Interviewer: The target is a DUF4878 domain-containing protein from Flavobacterium: MKKNYILILVFFILTLNSCSNSPQIKAESAVKDYLQENLNNPDSYCPISFSKVKTFSSGTNTSYSITHVYSLLNSDKDRVKMTVSFLLNTDFTLQEVELITINGDYGLM

The starting minibinder is: MRFFLKGENVRIKILFLKKQPSPQELIKLYKKFAKEAEEEGATGNSGLRLDLGKKDKKGNPLYEVRFAWEVN

Designer: All structures and outcomes here are computed predictions and may not reflect real binding.

Interviewer: The first step changes the binder's Gln20 to Leu and Pro21 to Tyr. Does it become less sticky toward the target?

Designer: Yes, it is predicted to be far less sticky. Both original loop residues only graze the target's Tyr34, with Gln20 also near its Asn38. The variant has no reliable placement, and neither change can be blamed alone.

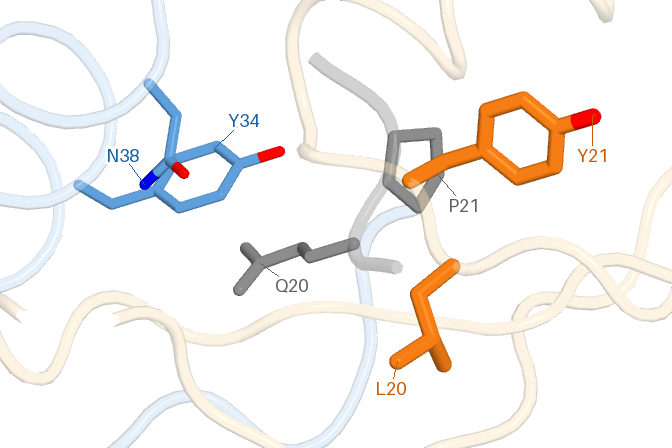
Gln20 to Leu and Pro21 to Tyr are overlaid on the earlier pose near Tyr34 and Asn38, with old side chains gray, new ones orange and target residues blue. Each close-up shows one of several predicted models, with close polar atoms joined by dashes; a bond that most other predictions lack is treated as absent in the text.

Interviewer: Does Leu48 to Lys strengthen or weaken the complex?

Designer: It is predicted to weaken it greatly, leaving no dependable pose. Leu48 lies in the binder's second strand, pairing backbone to backbone with the target's Leu99. Lysine has the same backbone, so its charge probably suits these greasy surroundings poorly.

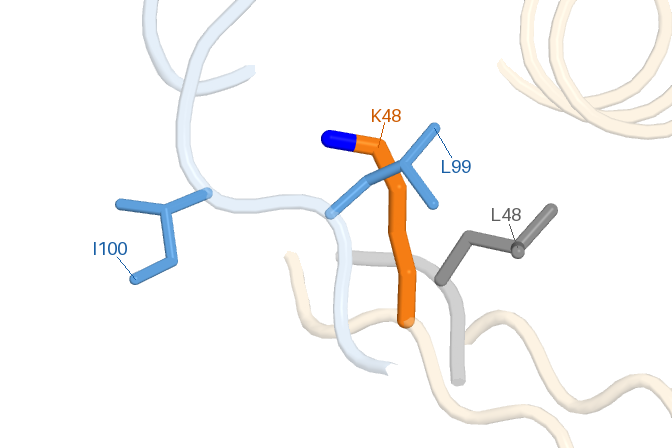
Leu48 to Lys is overlaid on the earlier pose beside the target's Leu99 and Ile100.

Interviewer: What would you anticipate from Leu48 to Tyr?

Designer: Essentially no change in predicted binding. Tyrosine keeps the backbone bond and packs against the target's Leu99, while contacts elsewhere come and go. An uncharged ring seems acceptable here, but the starting design stays.

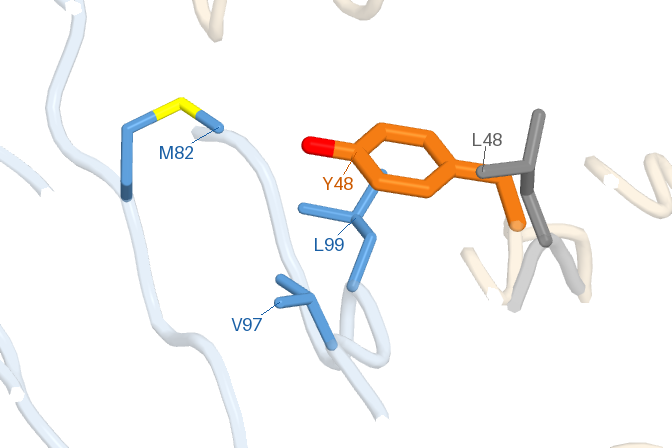
Leu48 to Tyr is shown with the target's Met82, Val97 and Leu99.

Interviewer: With Arg2 to His and Gln20 to Lys, would binding get stronger?

Designer: Yes, it is expected to, and this becomes the best design so far. Both sit in loops. His2 brushes the target's Glu98, where arginine had no steady contact. Lys20 still grazes the target's Asn38 but no longer its Tyr34. Such faint contacts don't explain the gain, which belongs to the pair.

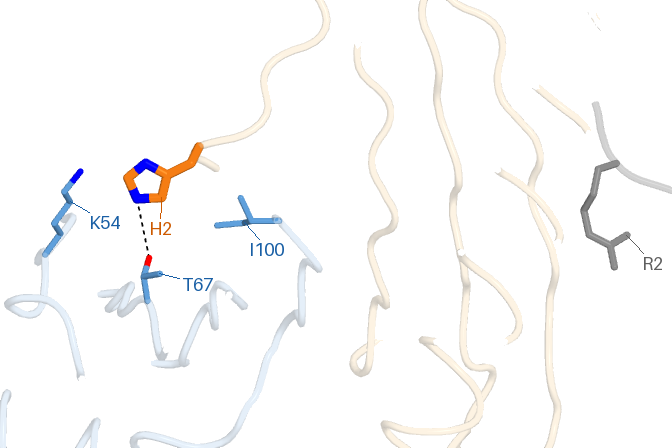
Arg2 to His is shown with the target's Lys54, Thr67 and Ile100, the old binder overlaid on the new pose.

Interviewer: How do Lys28 to Glu and Asp51 to Met affect recognition of the target?

Designer: Predicted recognition looks essentially the same, so neither is kept. In the first helix, Glu28 hydrogen-bonds to the target's Ser75, which lysine only brushed. In the second strand, Met51 packs against the target's Glu96, removing a close pairing of negative charges. Both look helpful, yet together they bring no net benefit.

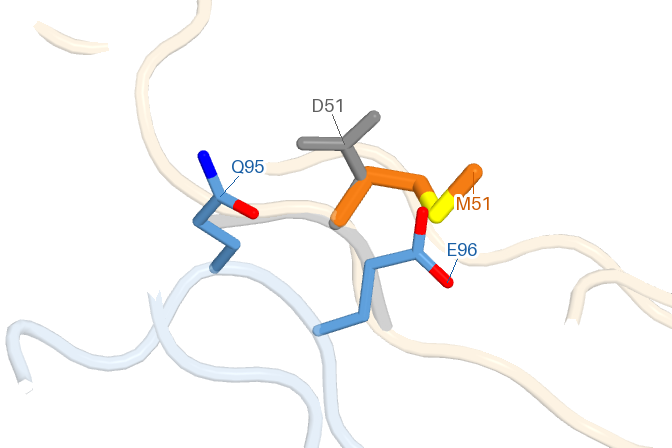
Asp51 to Met is shown with the target's Gln95 and Glu96.

Interviewer: Does Pro23 to Asp make the binder less sticky?

Designer: Yes, much less, by prediction. Pro23, in the first helix, rests against the target's Asn38 and Leu39. Aspartate still touches Leu39 and hydrogen-bonds to the target's backbone at Asn38 and Asn40. But the binder's neighboring Gln24 loses its hold on the target's Leu39, Asn40 and Asn41. Proline's rigid ring may position this end of the helix.

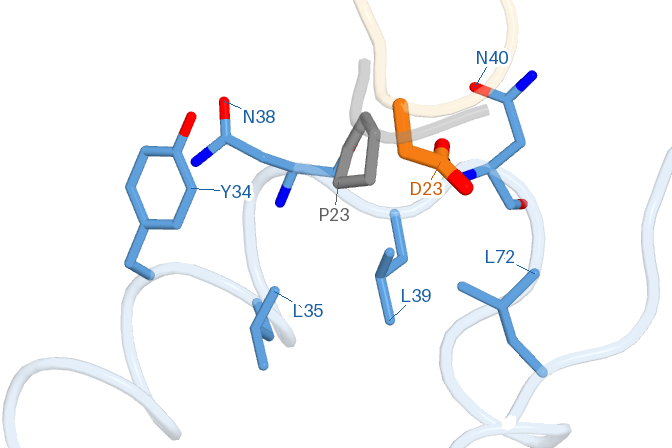
Pro23 to Asp is shown with the target's Tyr34, Leu35, Asn38, Leu39 and Asn40.

Interviewer: Does Pro21 to Asn strengthen or weaken the complex?

Designer: It weakens the modelled complex sharply, and no trustworthy pose emerges. Pro21 hardly touches the target's Tyr34, so lost contact explains little. It may instead stiffen the loop leading into the helix, which would also fit the first step.

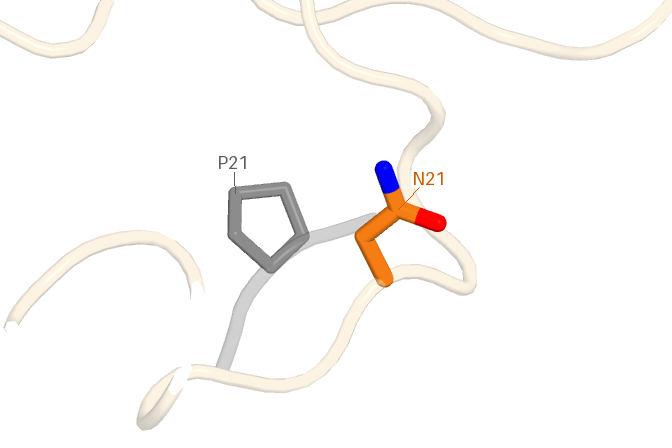
Pro21 to Asn is overlaid on the earlier pose, with no target residue close enough to draw.

Interviewer: What would you anticipate from Phe3 to Arg with Ser46 to Arg?

Designer: About the same predicted binding, so neither is carried forward. Arg3 loses phenylalanine's faint contact with the target's Glu98. Ser46 skimmed the target's Gly107 and Leu108, and Arg46 skims only Leu108. Both loop positions appear peripheral.

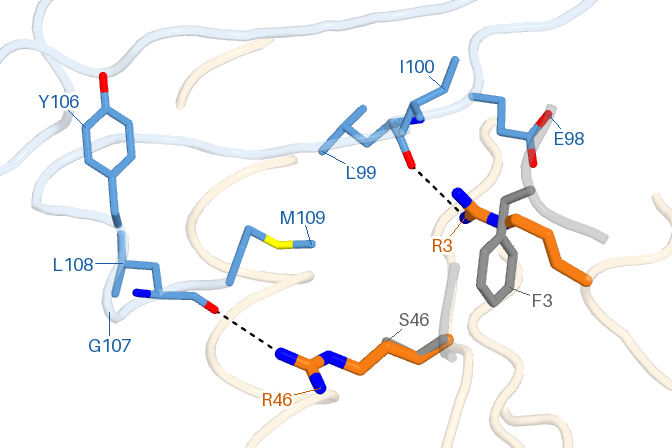
Phe3 to Arg and Ser46 to Arg are shown with the target's Glu98, Gly107 and Leu108.

Interviewer: Would Leu48 to Lys together with Leu50 to Gln make binding stronger?

Designer: No, it is predicted to weaken severely, with no credible pose. These leucines pair through their backbones with the target's Leu99 and Val97, and Leu48 also packs against Leu99. Polar side chains probably fit badly here, though Lys48 was already damaging alone, so glutamine's share is unknown.

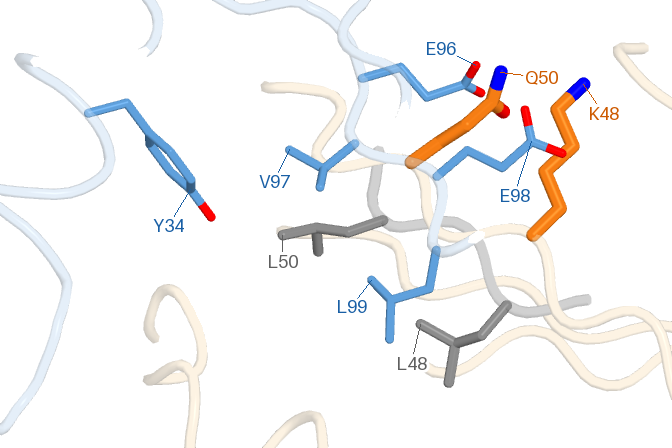
Leu48 to Lys and Leu50 to Gln are overlaid on the earlier pose beside the target's Val97, Glu98 and Leu99.

Interviewer: What do Ala34 to Gly and Glu70 to Lys do for recognition?

Designer: Predicted recognition improves, making this the best design so far. Neither original residue steadily touches the target, nor does Lys70 in the third strand. Gly34, in the first helix, just reaches the target's Leu108. The binder's Tyr30 now packs against the target's Ile100 and bonds to its backbone instead of Gly107's. The helix may settle differently, but neither change can be credited alone.

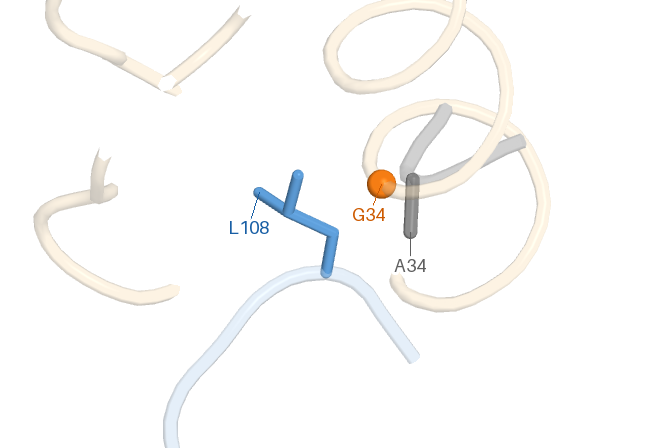
Ala34 to Gly is shown with the target's Leu108.

Interviewer: With Pro23 to Ser and Lys31 to Phe, is the binder less sticky?

Designer: Yes, its predicted binding falls steeply. Ser23 keeps the target's Leu39 and gains a backbone bond to its Asn38, but loses proline's packing on Tyr34 and Asn38. Along the helix, Phe31 retains the target's Ile102 but loses its Met109. Either change could matter, although losing Pro23 also hurt earlier.

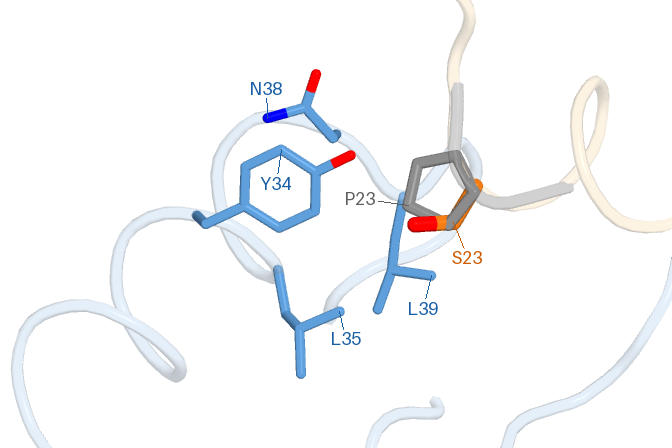
Pro23 to Ser is shown with the target's Tyr34, Leu35, Asn38 and Leu39.

Interviewer: Do Leu48 to Arg and Arg49 to Val strengthen or weaken the complex?

Designer: They weaken it greatly in the prediction, and its arrangement becomes uncertain. Arg49 lay against the target's Glu96 and Glu98, forming a salt bridge with Glu98 that valine cannot make. Arg48 again puts charge where the strand pairs with the target's Leu99. Either could be responsible.

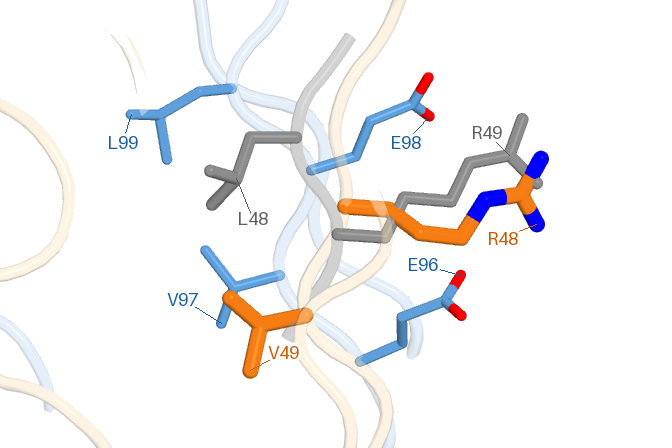
Leu48 to Arg and Arg49 to Val are overlaid on the earlier pose beside the target's Glu96, Val97, Glu98 and Leu99.

Interviewer: What would you anticipate from Gln24 to Glu?

Designer: An improvement in predicted binding, giving a new best design so far. This helix residue still packs against the target's Leu39 and Asn40. Glutamine bonded to Asn40's backbone and to Asn41, whereas glutamate bonds to the backbone of both. A carboxylate accepts hydrogen bonds well from backbone NH groups, which plausibly explains the gain. The binder's Ser22 also gains a hydrogen bond to the target's Asn40.

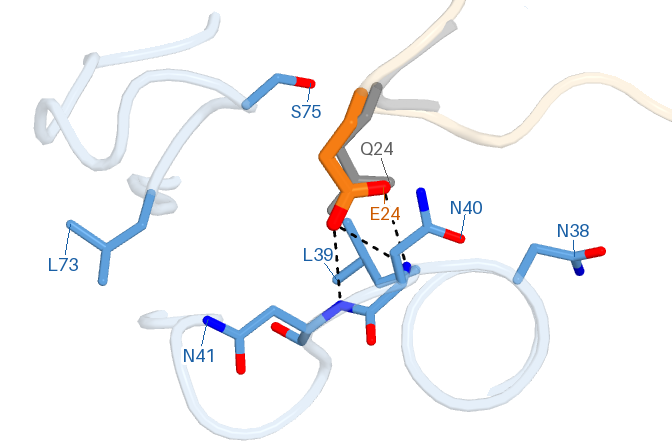
Gln24 to Glu is shown with the target's Leu39, Asn40 and Asn41.

Interviewer: Would Tyr30 to Val make binding stronger?

Designer: No, it is expected to stay about the same, so tyrosine remains. From the helix, Tyr30 touches the target's Leu99, Ile100, Ile102, Tyr106 and Gly107, with hydrogen bonds to the backbone of Ile100 and Tyr106. Valine touches only Ile102 and Leu108. The binder's Ser46 gains a bond to the target's Gly107 backbone, but the contacts don't fully explain this tolerance.

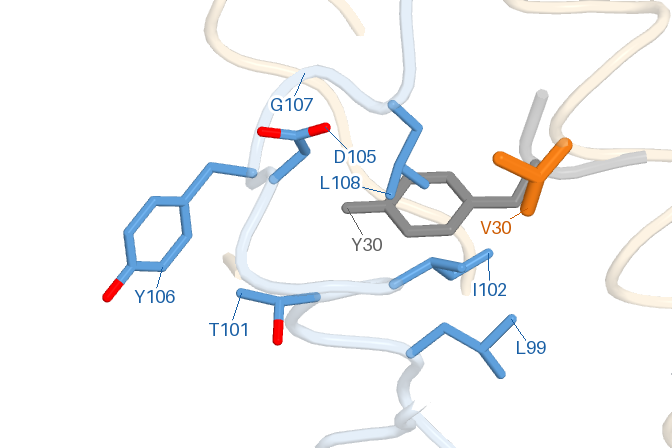
Tyr30 to Val is shown with the target's Leu99, Ile102, Tyr106, Gly107 and Leu108.

Interviewer: How does Lys28 to Glu alone affect recognition?

Designer: It looks essentially unchanged in the prediction, and lysine stays. Lys28 rests on the target's Ser75, while glutamate sits near its like-charged Asp76. The binder's Arg66 also loses a salt bridge to the target's Glu96. As before, position 28 seems to tolerate either charge.

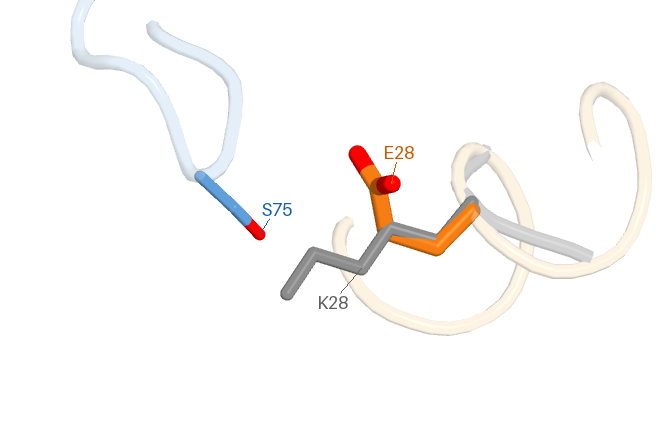
Lys28 to Glu is shown with the target's Ser75.

Interviewer: With Glu24 to Asn and Lys35 to Leu, does the binder become less sticky?

Designer: Yes, far less by prediction, with no convincing pose. Lys35, in the helix, only grazed the target's Gly107, while Glu24 held the backbone of its Asn40 and Asn41. Asparagine is shorter than both glutamate and glutamine and may not reach, but this pair doesn't isolate the cause.

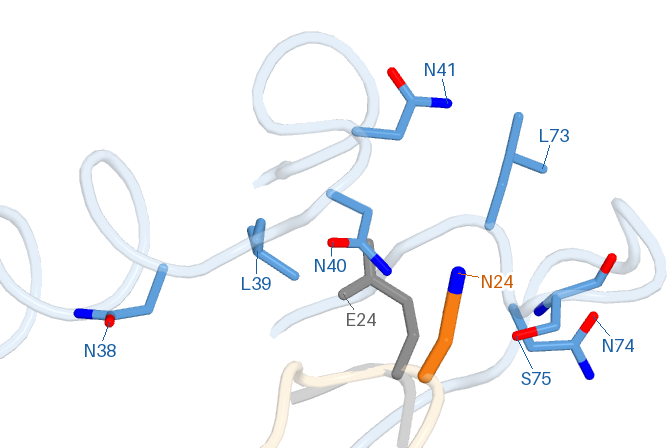
Glu24 to Asn is overlaid on the earlier pose beside the target's Leu39, Asn40 and Asn41.

Interviewer: Does Leu52 to Thr strengthen or weaken the complex?

Designer: It is predicted to weaken it greatly. Leu52, just past the second strand, packs against the target's Leu94 and pairs with its Gln95 backbone. Threonine makes no steady contact, and the binder adopts a different pose. The larger hydrophobic side chain probably anchors this end of the pairing.

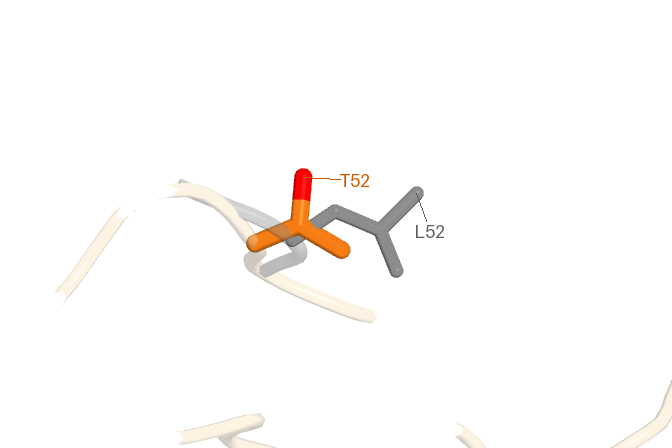
Leu52 to Thr is shown with the old binder overlaid on the new pose and no target residue close enough to draw.

Interviewer: What would you anticipate from Leu48 to Ala with Leu50 to Ile?

Designer: A large predicted decline, without a reliable pose. Both leucines pair with the target's strand, at its Leu99 and Val97. Alanine removes bulk and isoleucine branches closer to the backbone, so size or shape may matter as well as greasiness. Their effects can't be separated.

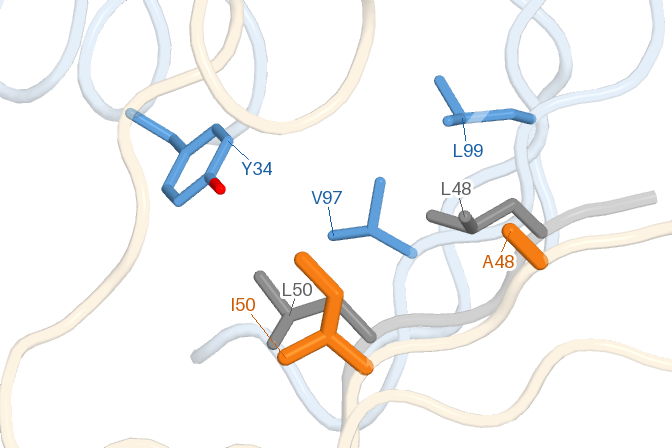
Leu48 to Ala and Leu50 to Ile are shown with the target's Tyr34, Val97 and Leu99.

Interviewer: Would Ser22 to Ile make binding stronger?

Designer: No, it is expected to weaken considerably. Ser22, just before the helix, hydrogen-bonds to the target's Asn40, whereas isoleucine merely packs there. The binder's Pro23 also loses the target's Leu35. Serine's hydroxyl probably suits this polar spot and may cap the helix too.

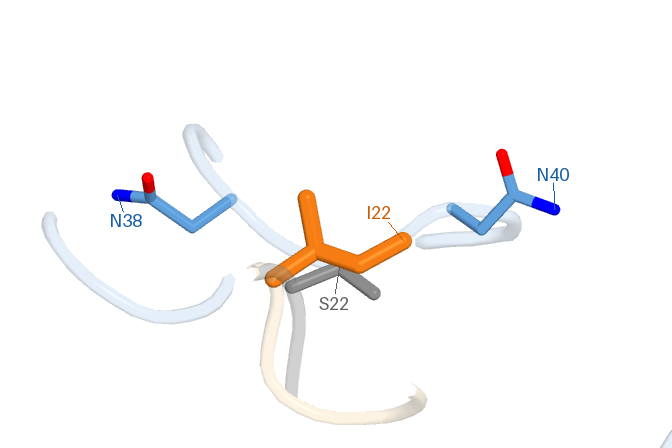
Ser22 to Ile is shown with the target's Asn38 and Asn40.

Interviewer: Which design is best overall?

Designer: The one carrying Arg2 to His, Gln20 to Lys, Gln24 to Glu, Ala34 to Gly and Glu70 to Lys. It is predicted to bind far better than the start, with a confidently modelled interface. Its sequence is: MHFFLKGENVRIKILFLKKKPSPEELIKLYKKFGKEAEEEGATGNSGLRLDLGKKDKKGNPLYEVRFAWKVN

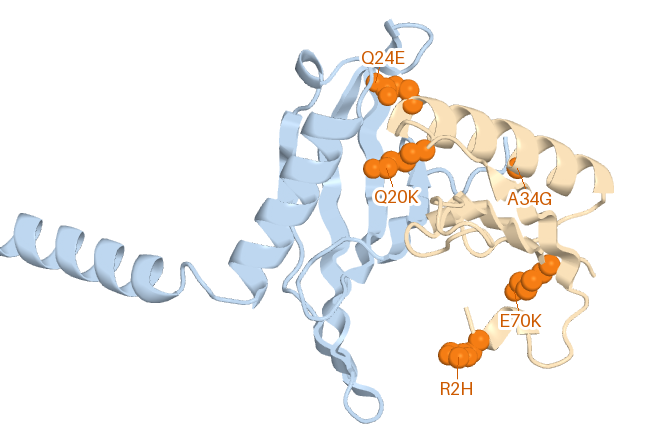
The final complex shows the target in pale blue, the binder in pale orange and the side chains that differ from the start as orange spheres.

Interviewer: What does this target want from a binder?

Designer: The predictions favor a strand pairing with the target's Gln95, Val97 and Leu99. On the binder, that means a large uncharged residue at 48, leucine or tyrosine, and leucine at 52. Leu50 and Arg49, which bridges to the target's Glu98, seem worth keeping, though neither was changed alone.

They also favor a helix that begins precisely: Pro21 in the preceding loop, Ser22 bonding to the target's Asn40, Pro23 against its Tyr34, Leu35, Asn38 and Leu39, and Glu24 holding the backbone of its Asn40 and Asn41. The binder's Leu26 and Ile27, never varied, cover the target's Leu99, Leu72, Met82 and Ile102, while positions 28 and 30 allow some latitude.

They disfavor positive charge at the binder's position 48, a small polar residue at 52, a greasy one at 22, and replacing Pro21 or Pro23.